User: What is the target?

Model: It is a CheX-like chemotaxis phosphatase domain protein from Actinomycetota. The binding site is a mostly helical surface with hydrophobic, acidic and glycine-rich patches.

User: The target sequence is MRTGALRPEEGQMQTGELTYGAAPEMVAELVSLAWSTFVGSEIGRVDDEVATTDVMCSSISIHGPWSATLLLYCQQQVATASTASVLGMDPAEVEQGDVRDIMGELANIIGGNLKGAVSDDNAAWKLSLPVVSDGMQTVPGSKLTTQLAFIGPWGLIGCQIREHE

The starting nanobody, numbered sequentially rather than by an antibody scheme, is QVQLQESGGGLVQPGGSLRLSCAASGTFFNLANMGWYRQAPGKERELVASIVIDKHKKYAESVEGRFTISRDNVKNTLYLQMNSLKPEDTAMYYCRDEMSKSWGQGTQVTVSS

How do they meet?

Model: CDR1 lies along the target's Glu105 to Gly116 stretch, CDR2 sits by its Leu87 and Asp101, and CDR3 reaches its Thr37 and Phe38. All structures and binding changes here are computational predictions, not observations. Each mutant is compared with the incumbent, the best design so far.

User: What does Lys55→His do in CDR2?

Model: It is predicted to weaken binding. Lys55 forms a salt bridge with the target's Asp101, which a shorter, mostly neutral histidine probably cannot replace. The mutant has no reliable pose to confirm that.

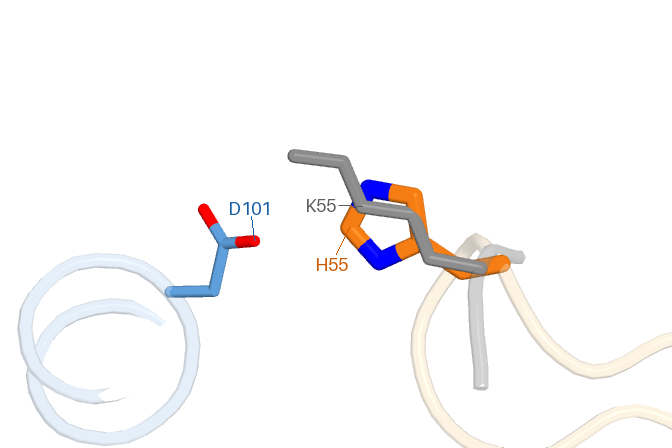
Lys55→His near the target's Asp101, with the old side chain gray, the new one orange and target residues blue. Throughout, dashed lines are the polar contacts of just the one model drawn; the description keeps to bonds found in a majority of the models.

User: And Ala32→Pro in CDR1?

Model: This mutant is predicted to bind more tightly and becomes the incumbent. Proline touches the same target residues as alanine: Phe38, Glu105 and Ile109. Nearby, the binder's Phe28 gains contact with Gly112 and its Phe29 with Ile109, while its Asn30 loses Ile109. The rigid ring may settle the loop into a better fit.

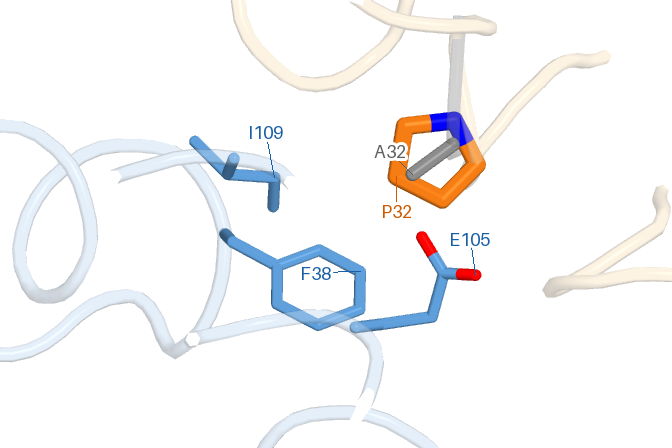
Ala32→Pro with the target's Phe38, Glu105 and Ile109.

User: What about Met99→Asn in CDR3?

Model: Predicted binding is much weaker. Met99 rests against the target's Thr37, Phe38 and Ile109, a largely nonpolar patch that likely suits a short amide poorly. The mutant's own placement is uncertain.

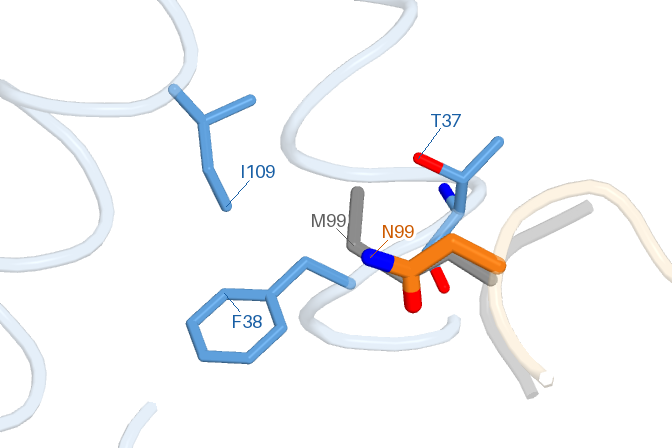
Met99→Asn with the target's Thr37, Phe38 and Ile109.

User: How does His56→Tyr fare in CDR2?

Model: It underperforms badly in silico. In the incumbent, His56 touches the target's Leu87 and hydrogen-bonds to Asp98. Tyrosine yields no dependable pose in this design, so the cause is unclear.

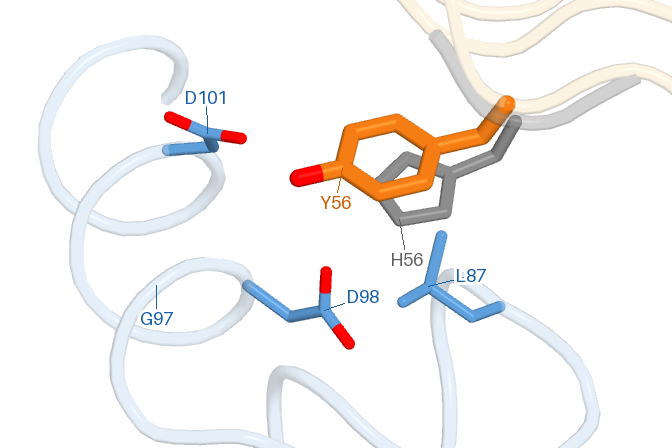
His56→Tyr laid onto the earlier design's pose, with the target's Leu87, Gly97, Asp98 and Asp101.

User: What happens with Phe28→Ile in CDR1?

Model: The mutant is expected to be a far weaker binder. Phe28 covers the target's Gly112, Asn113 and Gly116. Glycines leave the helix backbone exposed, which may suit a flat ring better than a branched chain, though the isoleucine mutant cannot be placed with confidence.

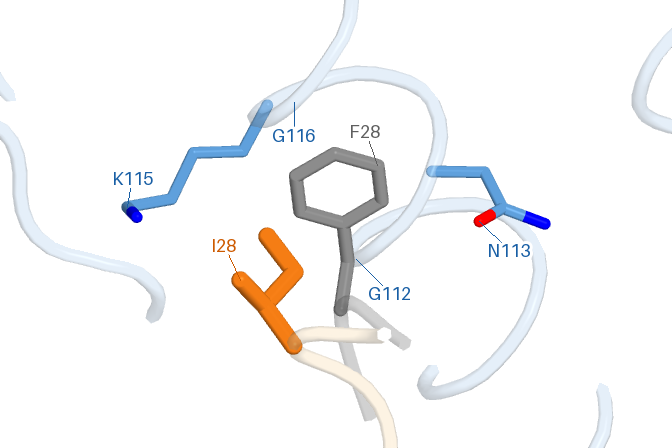
Phe28→Ile laid onto the earlier design's pose, with the target's Gly112, Asn113, Lys115 and Gly116.

User: And Phe28→Ser?

Model: It is predicted to bind more weakly. Serine only grazes the target's Gly112 and Asn113 and loses Gly116, presumably being too small to cover the patch.

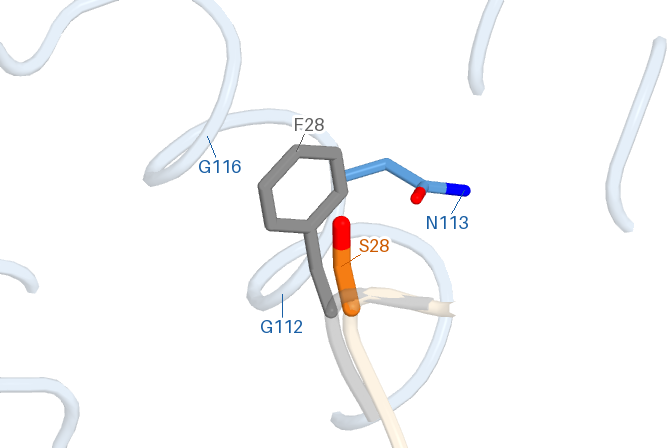
Phe28→Ser with the target's Gly112, Asn113 and Gly116.

User: What does His56→Arg do?

Model: It is predicted to weaken binding sharply. Histidine's contacts with the target's Leu87 and Asp98 give way to an unresolved pose. Nearby acidic residues apparently do not make every positive side chain suitable.

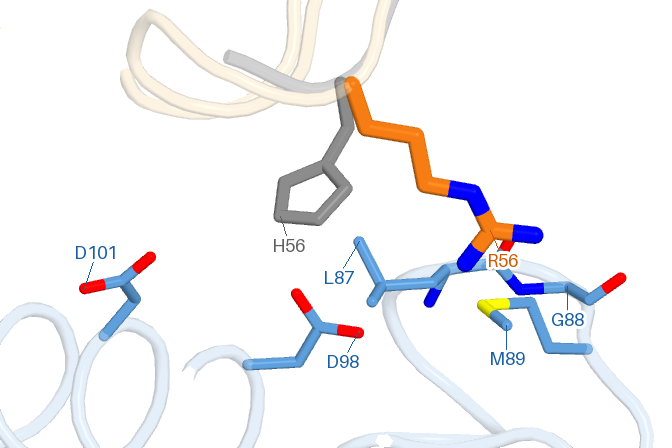
His56→Arg laid onto the earlier design's pose, with the target's Leu87, Gly88, Met89, Asp98 and Asp101.

User: How about Phe29→Tyr in CDR1?

Model: Predicted binding is stronger, and this mutant, which keeps Pro32, is the new incumbent. Both rings lie against the target's Ile109 and Asn113, and the binder's Ile53 gains contact with Ile102. The hydroxyl shows no new hydrogen bond, so a subtle shift in fit may be responsible.

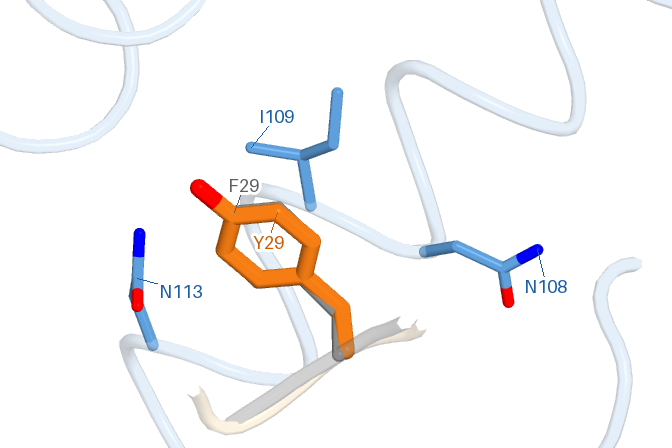
Phe29→Tyr with the target's Asn108, Ile109 and Asn113.

User: What comes of Phe28→Asp?

Model: It is predicted to bind far more weakly. Aspartate keeps contact with the target's Gly112 and forms a salt bridge with Lys115, but loses Asn113 and Gly116. The charge pair seems a poor trade for the ring's coverage.

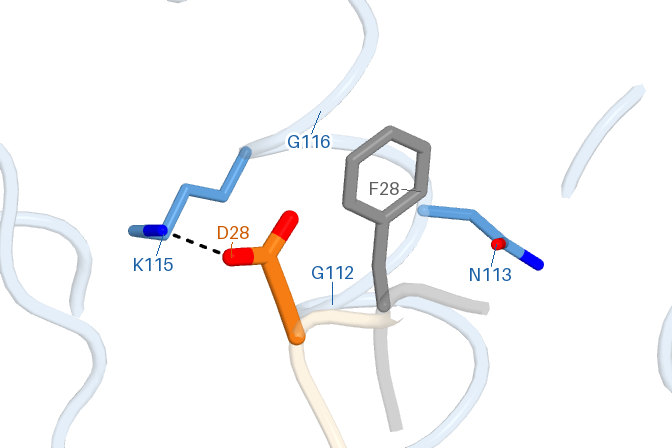
Phe28→Asp with the target's Gly112, Asn113, Lys115 and Gly116.

User: And Asn33→Ala in CDR1?

Model: It underperforms in silico. Either side chain merely brushes the target's Phe38, so the contacts do not explain the drop.

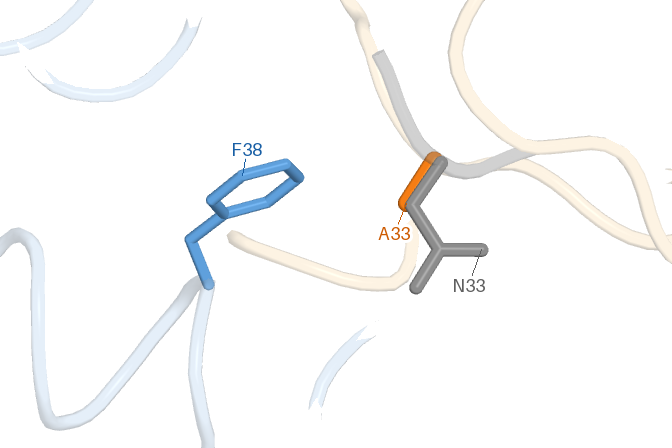
Asn33→Ala with the target's Phe38.

User: What about the binder's Lys101→Glu in CDR3?

Model: Predicted binding is much weaker. Neither residue makes lasting contact with the target, so the effect is probably indirect, perhaps through loop shape or a less favorable charge near an acidic site.

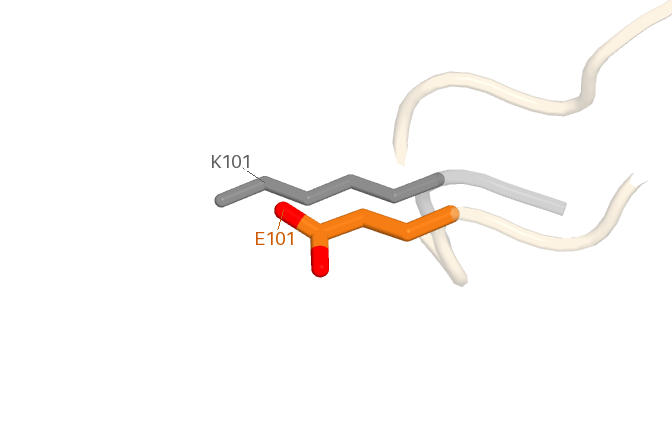
Lys101→Glu, with no target residue close enough to draw.

User: What does His56→Tyr do in the current incumbent?

Model: Here it is predicted to strengthen binding, and it is carried forward. Tyrosine keeps the contact with the target's Leu87 and the hydrogen bond to Asp98, adds one to Asp101, and lies against both aspartates. Its longer reach and hydroxyl plausibly suit this acidic pair. The binder's Asn33 also closes onto Phe38, while its Ile53 loses Ile102.

Only Phe29→Tyr separates this mutant from the earlier His56→Tyr mutant, so the benefit appears to depend on that background, for reasons the contacts leave open.

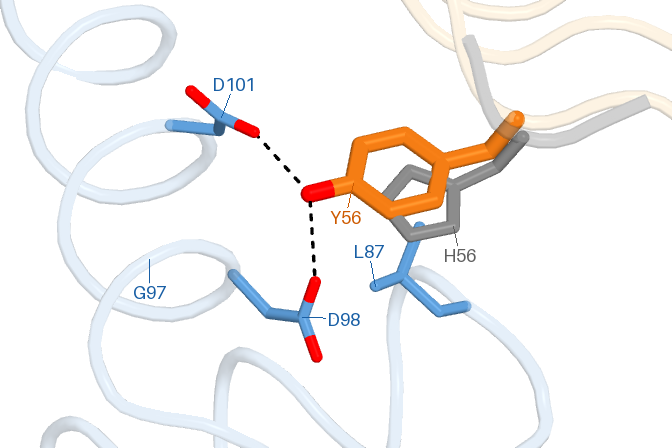
His56→Tyr with the target's Leu87, Gly97, Asp98 and Asp101.

User: How does Phe28→Pro fare?

Model: This is expected to be a much weaker binder. Proline retains the target's Gly112 but loses Asn113 and Gly116, again suggesting that the patch needs a broad ring.

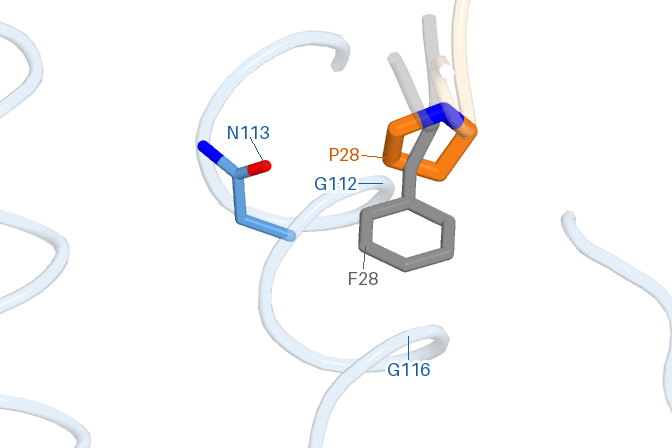
Phe28→Pro with the target's Gly112, Asn113 and Gly116.

User: And Val52→Ile in CDR2?

Model: Predicted binding is essentially unchanged, so the incumbent stays. Isoleucine keeps valine's contacts with the target's Phe38 and Leu87 and adds Val86. The extra carbon seems to fit without helping.

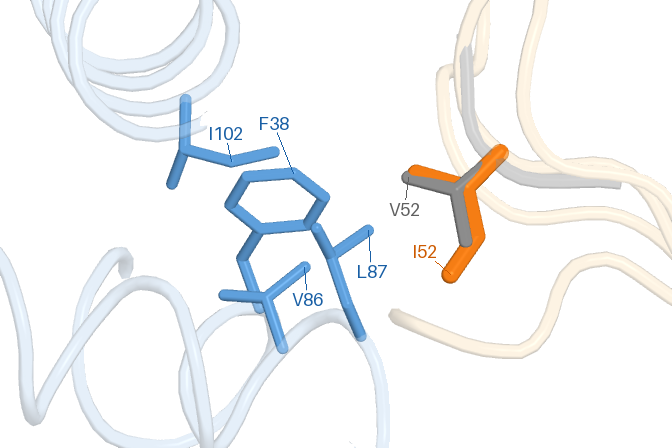
Val52→Ile with the target's Phe38, Val86, Leu87 and Ile102.

User: What happens with the binder's Lys101→Gly?

Model: It underperforms by a wide margin in silico. Neither residue holds a steady target contact, yet CDR1 rearranges. Phe28 loses the target's Gly112, Asn113 and Gly116, while Tyr29 gains Gly112 and Leu127, and Asn30 hydrogen-bonds to Glu105. Since glutamate also fares poorly, lysine may support the binding arrangement indirectly.

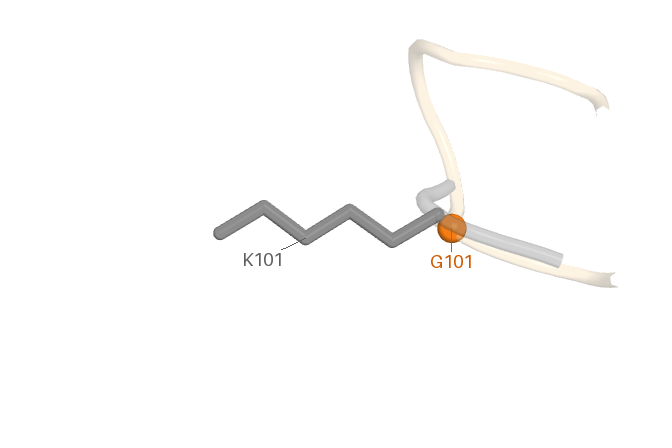
Lys101→Gly, with no target residue close enough to draw.

User: Which design is best overall?

Model: The one carrying Ala32→Pro + Phe29→Tyr + His56→Tyr. It is predicted to bind far more tightly than the start, with moderate confidence in the modelled interface.

Its sequence is QVQLQESGGGLVQPGGSLRLSCAASGTFYNLPNMGWYRQAPGKERELVASIVIDKYKKYAESVEGRFTISRDNVKNTLYLQMNSLKPEDTAMYYCRDEMSKSWGQGTQVTVSS

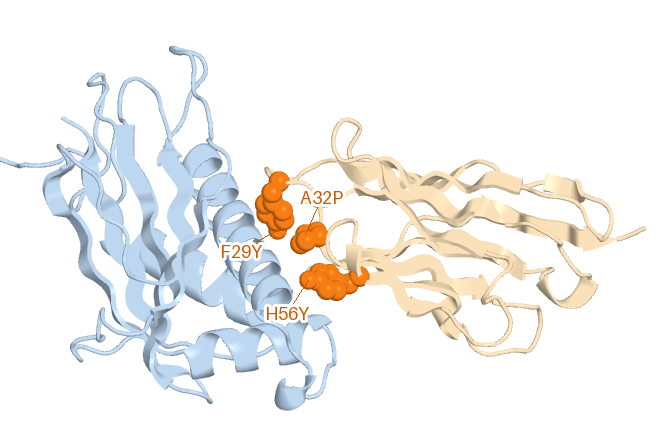
The final complex, with the target pale blue, the binder pale orange and side chains that differ from the start as orange spheres.

User: What does this target want from a binder?

Model: The predictions favor nonpolar cover for its helices and polar partners for its aspartates. In CDR1, that means Phe28 over the target's Gly112, Asn113 and Gly116, Tyr29 against Ile109 and Asn113, and rigid Pro32 by Phe38. The binder's Met99 and either valine or isoleucine at 52 supply further hydrophobic contact around Phe38.

In CDR2, they favor Lys55 paired with the target's Asp101, and Tyr56 hydrogen-bonding to Asp98 and Asp101, provided Tyr29 is present. The binder's Ile53 contact with Asp101 and Glu105, and its Lys58 hydrogen bond to Leu87's backbone, persist but are untested by mutation.

They disfavor nonaromatic residues at binder position 28, alanine at 33, histidine at 55, arginine at 56 and asparagine at 99. They also argue for keeping the binder's Lys101, even though it has no steady contact with the target.